Q: What is the target, and where is its site?

A: It is an RTX toxin-activating lysine-acyltransferase from Burkholderiaceae, possibly just one domain. The site is mostly helical, with flanking loops. All structures and binding outcomes here come from computation, not measurement.

Q: The target sequence is: MTTPTNTEQLARFAAEQAQRVIKKIPLLGPVSWLMMNNPSTRHAFFADLEWRVMPPLVLEQAKLYMKGEMPTAFVTWACLSEAVIERYMRPPFHLAPGDWKSGDQVFLIDLIAPYGGASEVLADLRQTALAGRVIHQVAPETSSSATVITV

The starting 70-residue minibinder, our first parent sequence, is: SSLDFALRAMLLIASPEEVKKVIEVLAEQSPDAIYTLERLISIVPSTSYTDDDKEELKEAARRAIRKLRQ

Here is the predicted structure of the unmutated complex.
Amino acid sequence: MTTPTNTEQLARFAAEQAQRVIKKIPLLGPVSWLMMNNPSTRHAFFADLEWRVMPPLVLEQAKLYMKGEMPTAFVTWACLSEAVIERYMRPPFHLAPGDWKSGDQVFLIDLIAPYGGASEVLADLRQTALAGRVIHQVAPETSSSATVITV
Amino acid sequence: SSLDFALRAMLLIASPEEVKKVIEVLAEQSPDAIYTLERLISIVPSTSYTDDDKEELKEAARRAIRKLRQ
Repeated sequence: MTTPTNTEQLARFAAEQAQRVIKKIPLLGPVSWLMMNNPSTRHAFFADLEWRVMPPLVLEQAKLYMKGEMPTAFVTWACLSEAVIERYMRPPFHLAPGDWKSGDQVFLIDLIAPYGGASEVLADLRQTALAGRVIHQVAPETSSSATVITV
Repeated sequence: SSLDFALRAMLLIASPEEVKKVIEVLAEQSPDAIYTLERLISIVPSTSYTDDDKEELKEAARRAIRKLRQ
């Protein structure tokens, strides 16, 4: 019986991460459609999918809502440490890799519901993925400052 | 390449600390790891890490390459 080498362990880890991404790539179509039809996200750069969309999809910290085949809403959340919250509250109000699962405080990051139904999405989250959790959000005050609210 | 794809997949979610641990593991291997570290250095600038973390990760990878070449 042979013990896996560090090279073999890294190869397994790398393949695992690749498969996690591959499983989520098909969701970019419906998510991009929702972002395009939403005023606050329609002018995002294409590269913003890397920090804003793919991490929560891969981490299972997202939900896509459908009515039949029609996408209706997309929501993402992060679990943040105090240090990450402090950085996230300052421009450009972004999360870096590793930030999404940095701590225990739940923050709503995106809620994209261009056809309505945002309150129903929040109600669903409180009963399912985020049951029993206090949900926070960063609310911008100026171009350079923000405050934390409870959603 | 499948290596680049896998590196980018890791860099979507891994903290800078987790990436540094991967670099440390690579630094303890044979010179074969140098190619992987070079790809990592090439990819990091086009990621969502902070500028400070990008520089720290590139420097860690460069140190690992120097160790492997000694």

What does phenylalanine do in place of the binder's Tyr49, a loop residue resting against target Pro97?

A: It is predicted to be neutral, so Tyr49 stays. Phenylalanine still meets Pro97, suggesting the hydroxyl is dispensable.

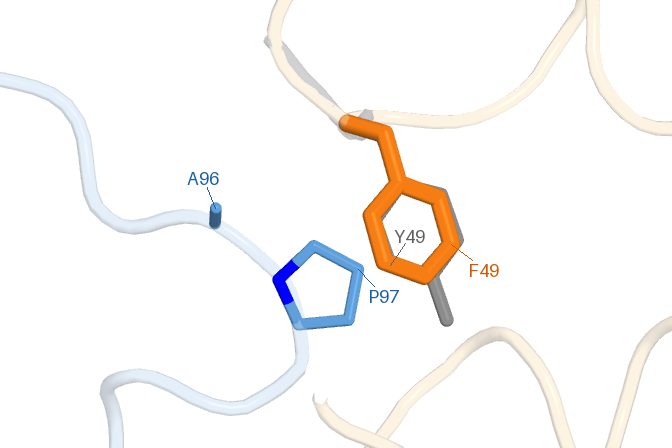
Phenylalanine (orange, new) replaces Tyr49 (gray, old) near target Ala96 and Pro97 (blue). In every panel, a dashed line is a polar contact in that particular model; the text counts only contacts that most of the models share.

Q: And valine in place of Ile13, in the binder's first helix?

A: Ile13 contacts target Pro55, Val58 and Leu59, with a backbone hydrogen bond to Gly98. Computed binding holds steady, and Ile13 remains. Valine keeps those contacts and adds Gln17, so this hydrophobic patch seems to accept either branched side chain.

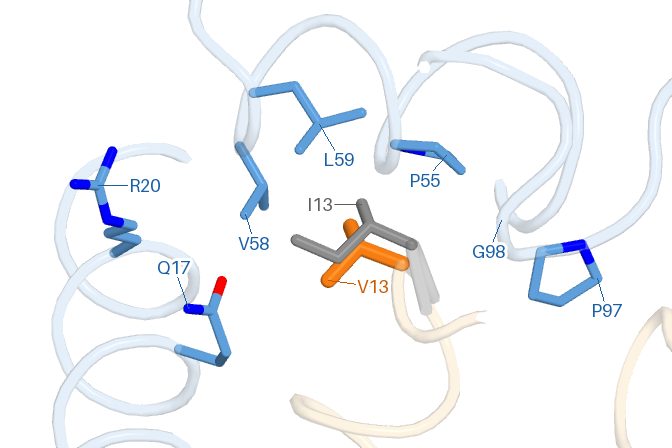
Valine replaces Ile13 near target Pro55, Val58 and Leu59.

Q: What about leucine in place of Phe5, in the same helix?

A: Phe5 lies against target Ala18, Val21 and Ile22. The replacement is predicted to weaken binding and is dropped. Leucine loses Val21, probably covering this nonpolar surface less fully than the ring.

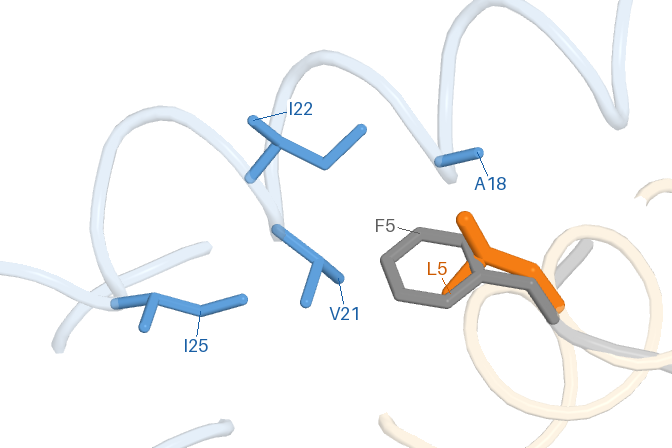
Leucine replaces Phe5 near target Ala18, Val21 and Ile22.

Q: Aspartate in place of Leu12, also in the first helix?

A: Leu12 touches target Glu50 and Met54. Computed binding goes down sharply, so Leu12 stays. No reliable bound arrangement emerges; plausibly, aspartate sacrifices hydrophobic contact while putting negative charge beside Glu50.

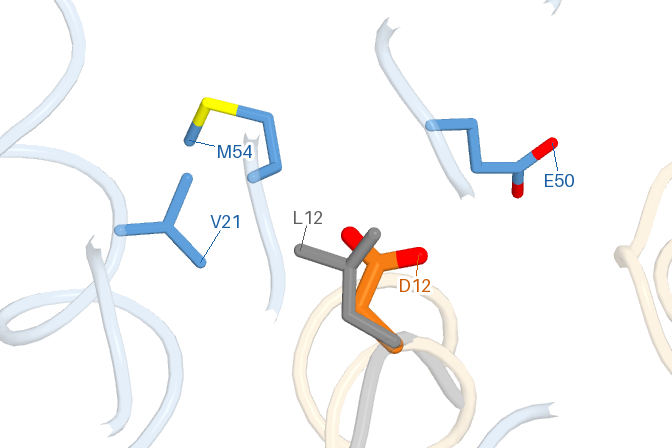
Aspartate replaces Leu12, overlaid on the parent pose near target Glu50 and Met54.

Q: Glutamine in place of Ala9, where that helix meets target Gln17 and Val21?

A: This is predicted to be strongly deleterious and is discarded. The variant's placement is uncertain, but a long side chain may not fit where a methyl group sat.

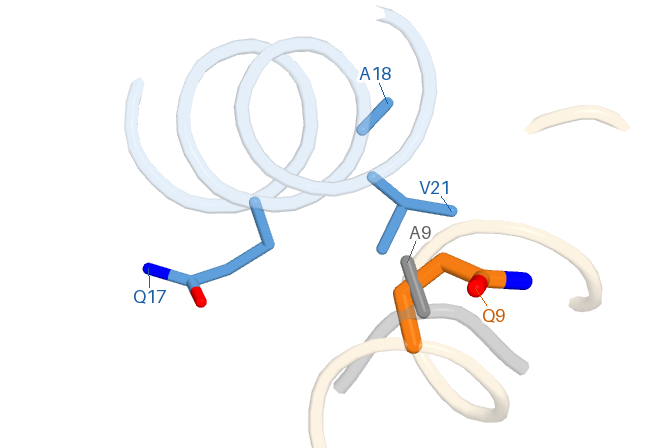
Glutamine replaces Ala9 near target Gln17, Ala18 and Val21.

Q: Tyrosine in place of Phe5, beside target Ala18, Val21 and Ile22?

A: It is expected to hurt, and Phe5 is retained. Like leucine, tyrosine loses Val21. The patch seems to prefer a ring without a polar tip.

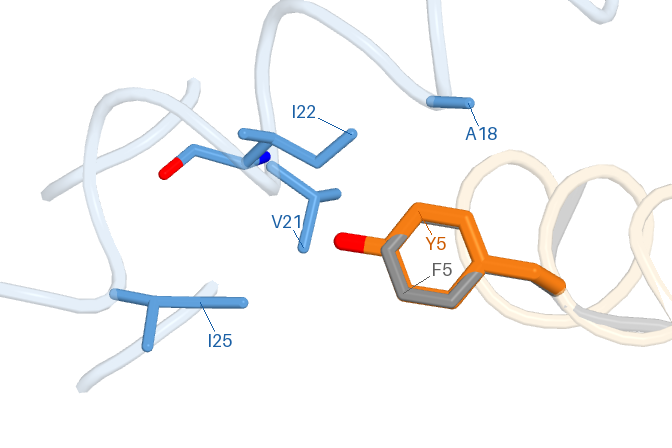
Tyrosine replaces Phe5 near target Ala18, Val21 and Ile22.

Q: Leucine in place of Val25, in the binder's second helix?

A: Val25 contacts target Asn6 and Leu10. The prediction is neutral, leaving the parent sequence unchanged. Leucine merely grazes Asn6, so valine's contacts may contribute little.

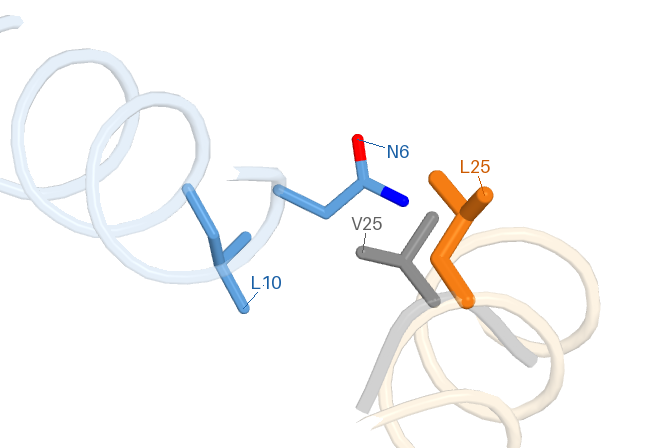
Leucine replaces Val25 near target Asn6 and Leu10.

Q: Tyrosine in place of Thr50, a binder loop residue just brushing target Arg87 and Ala96?

A: Computed binding goes up, and Tyr50 enters the parent sequence. It lies against both residues and hydrogen-bonds to target Arg87 and Asp99. Its length likely brings a hydroxyl to partners that threonine could not reach.

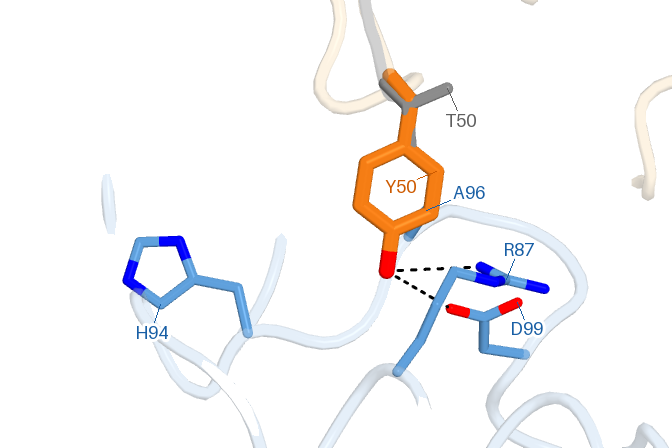
Tyrosine replaces Thr50 near target Arg87, Ala96 and Asp99.

Q: What about glycine in place of Ala14 together with glutamate in place of Gln29?

A: Ala14, in a loop, grazes target Pro97 and Gly98; Gln29, in the second helix, touches target Asn6 and hydrogen-bonds to Thr7. The pair is predicted to weaken binding greatly and is dropped. Glu29 bonds to Asn6 instead of Thr7, and binder Ile13 loses its backbone bond to Gly98. Glycine's flexibility or glutamate's charge could be responsible.

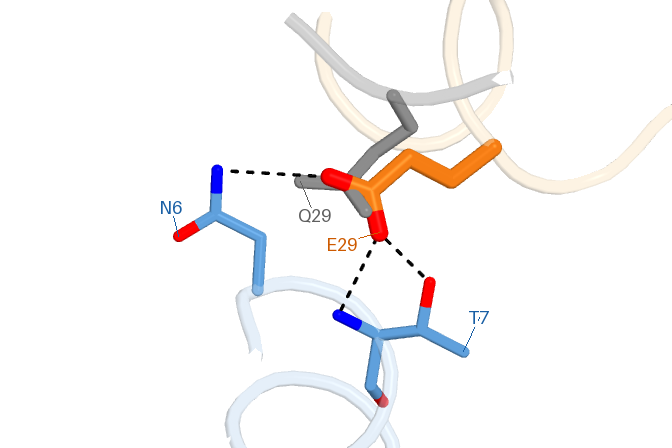
Glutamate replaces Gln29 near target Asn6 and Thr7.

Q: Tyrosine in place of Ala14, with its light touch on target Pro97 and Gly98?

A: It is predicted to be beneficial and joins the parent sequence. Tyr14 contacts target Met1, Phe13 and Gln17 and hydrogen-bonds to Gln17 and Arg20. It apparently fills unused space with both nonpolar and polar contacts.

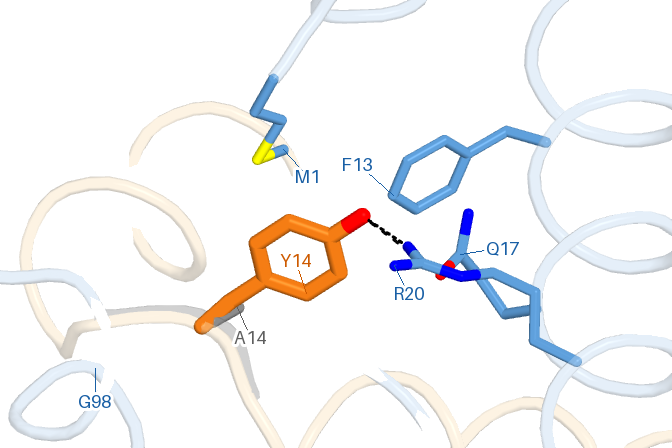
Tyrosine replaces Ala14 near target Met1, Phe13, Gln17 and Arg20.

Q: Lysine in place of Arg8, which skims target Glu50 from the first helix?

A: Computed binding is about unchanged, so Arg8 stays. Lysine forms a salt bridge with Glu50, though water may compete with this pairing and limit its value.

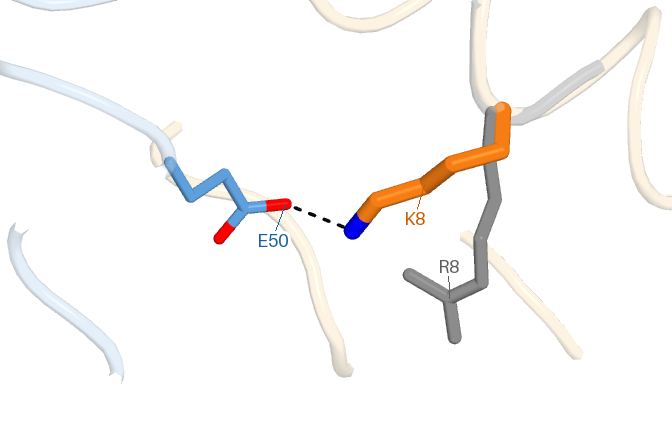
Lysine replaces Arg8 near target Glu50.

Q: And isoleucine in place of that same Arg8?

A: Binding is predicted to weaken, and arginine is kept. Isoleucine makes no lasting target contact, and binder Phe5 loses target Val21 and Ile22. Taken with lysine, this suggests a long, positive side chain suits the spot near Glu50.

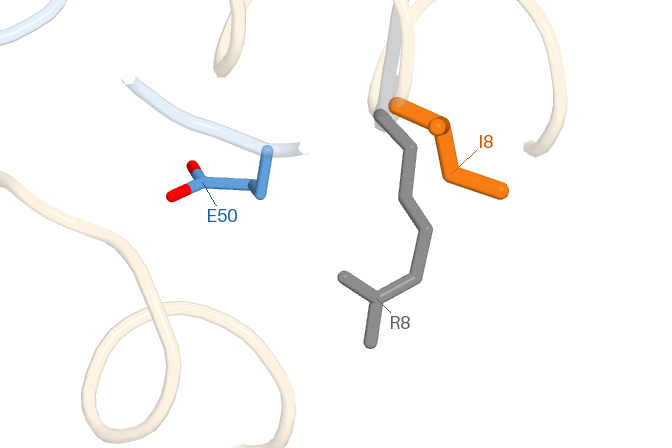
Isoleucine replaces Arg8 near target Glu50.

Q: Threonine in place of Ala9, against target Gln17 and Val21?

A: This is expected to hurt badly, so Ala9 remains. Threonine keeps both contacts, but binder Tyr14 loses its bond to target Arg20, and binder Val25 leaves target Leu10. As with glutamine, extra bulk probably disturbs a close fit.

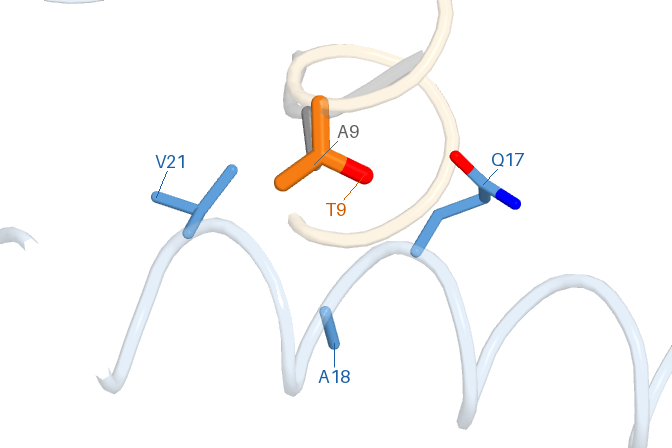
Threonine replaces Ala9 near target Gln17, Ala18 and Val21.

Q: Tyrosine in place of Leu11, plus phenylalanine in place of Tyr14?

A: Leu11, in the first helix, grazes target Pro97; Tyr14 touches target Met1 and Phe13 and bonds to Gln17 and Arg20. Computed binding goes down steeply, and neither is kept. Tyr11 still only grazes Pro97, while Phe14 retains just Phe13. The missing hydroxyl is a plausible cause, but Tyr11's bulk could also matter.

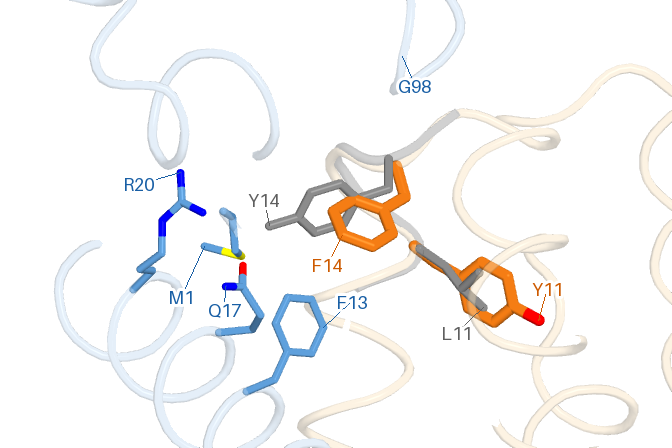
Tyrosine replaces Leu11 and phenylalanine replaces Tyr14, with target Phe13, Gln17 and Arg20 shown.

Q: Proline in place of Leu12, next to target Glu50 and Met54?

A: The prediction is strongly deleterious, and leucine stays. Proline trades Met54 for Pro55, and contacts shift along the binder's second helix. Lacking a backbone NH, it may also distort the first helix.

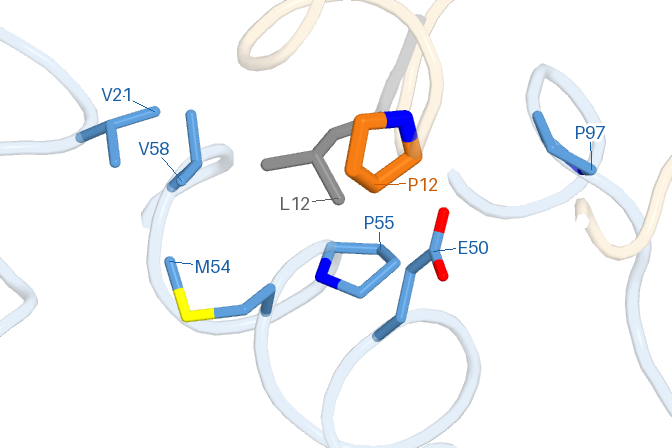
Proline replaces Leu12 near target Glu50, Met54 and Pro55.

Q: Lysine in place of Phe5, with methionine in place of Leu12?

A: Phe5 now covers target Ala18, Val21, Ile22 and Ile25, while Leu12 meets Glu50 and Met54. Together the replacements are predicted to weaken binding severely and are dropped. Lys5 has no stable contact, whereas Met12 touches target Met54 and Pro55. Charge at the nonpolar patch is the likelier problem, though methionine is untested alone.

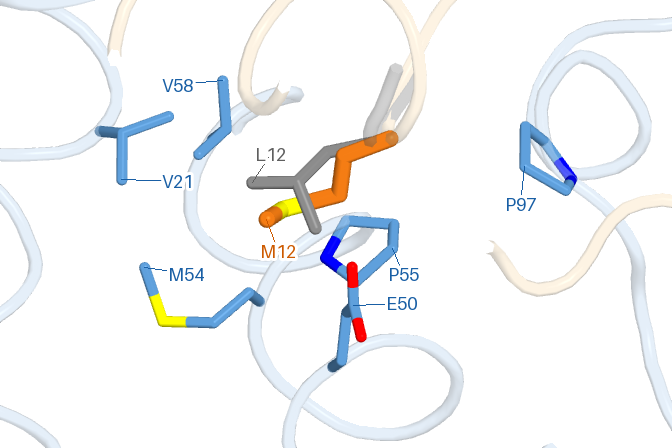
Methionine replaces Leu12 near target Glu50, Met54 and Pro55.

Q: Isoleucine in place of Met10, with phenylalanine in place of Ala33?

A: Met10, in the first helix, touches target Phe13; Ala33, in the third, has no consistent contact. The pair is predicted to strengthen binding, and both enter the parent sequence. Ile10 keeps Phe13 and adds target Gln17, while Phe33 reaches target Thr7. The broader contact probably helps, but the credit cannot be divided.

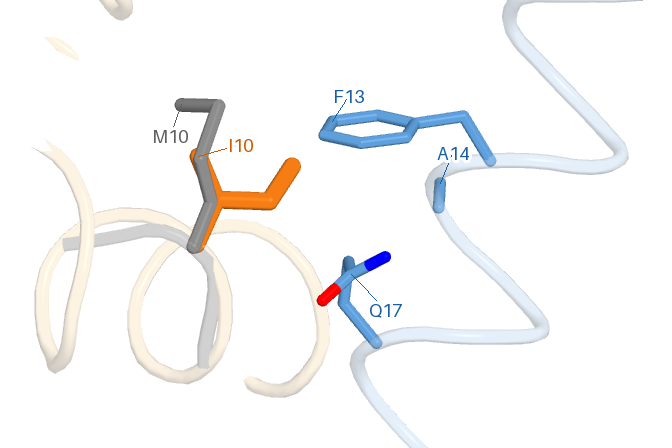
Isoleucine replaces Met10 near target Phe13, Ala14 and Gln17.

Q: Alanine in place of Ser48, a loop residue that touches target Pro97 and hydrogen-bonds to Glu50?

A: It is expected neither to help nor to hurt, so Ser48 remains. Alanine loses the bond but contacts target Trp51 and Pro97, perhaps an even trade.

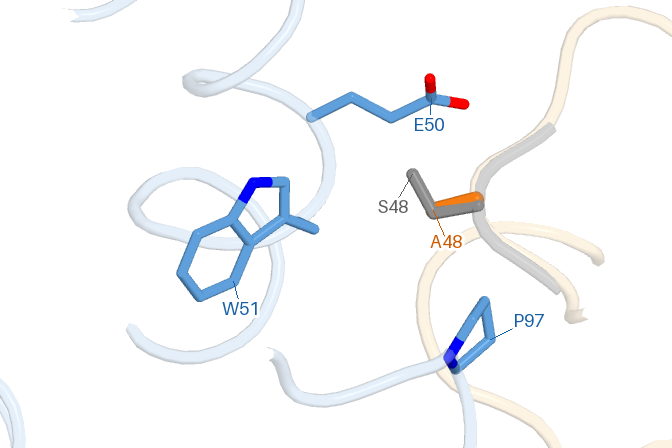
Alanine replaces Ser48 near target Glu50, Trp51 and Pro97.

Q: Alanine in place of Tyr49, against target Pro97?

A: Computed binding goes down by a wide margin, and Tyr49 stays. Alanine loses hold of the target, and binder Tyr14 parts from target Gln17. Since phenylalanine is tolerated, a ring against the proline probably steadies the whole arrangement.

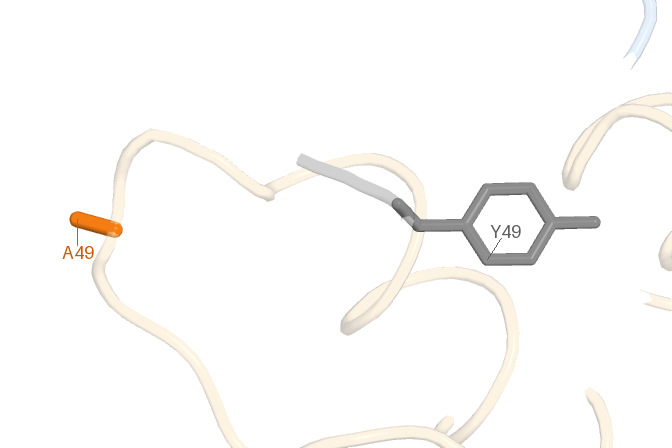
Alanine replaces Tyr49, with the old binder overlaid on the new pose and no target residue near enough to draw.

Q: Which design is best overall?

A: The one carrying Ile10, Tyr14, Phe33 and Tyr50, with a confidently modelled interface and much stronger predicted binding than the start: SSLDFALRAILLIYSPEEVKKVIEVLAEQSPDFIYTLERLISIVPSTSYYDDDKEELKEAARRAIRKLRQ

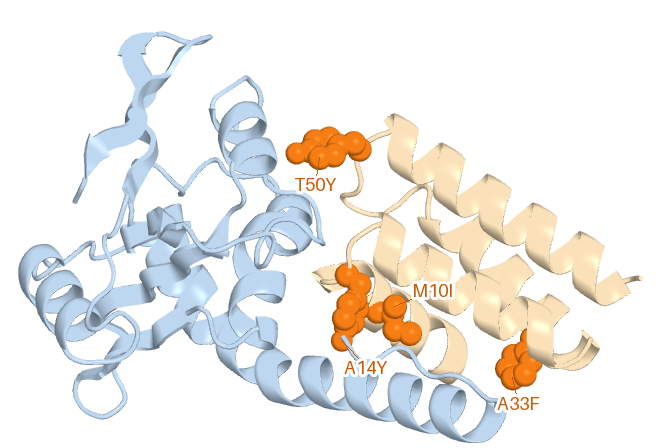
The final complex shows the target in pale blue, the binder in pale orange and the changed side chains as orange spheres.

Q: What does this target want from a binder?

A: The predictions favor a closely fitted, largely nonpolar first helix: phenylalanine at binder position 5 against target Ala18, Val21 and Ile22, tiny alanine at 9, leucine at 12 beside Met54, and isoleucine or valine at 13 against Pro55, Val58 and Leu59. Position 8 suits arginine or lysine near target Glu50.

In the binder's loops, they favor an aromatic ring at 49 against target Pro97, and tyrosines that add hydrogen bonds, from 14 to target Gln17 and Arg20 and from 50 to Arg87 and Asp99. Binder Ile10 and Phe33 are favored as a pair, while positions 25 and 48 tolerate the modest replacements tried.

The predictions argue against enlarging Ala9, replacing Phe5, putting aspartate or proline at 12 or isoleucine at 8, and removing the ring at 49. Losing Tyr14's hydroxyl or Gln29's bond to target Thr7 also looks risky, though the evidence comes only from paired replacements.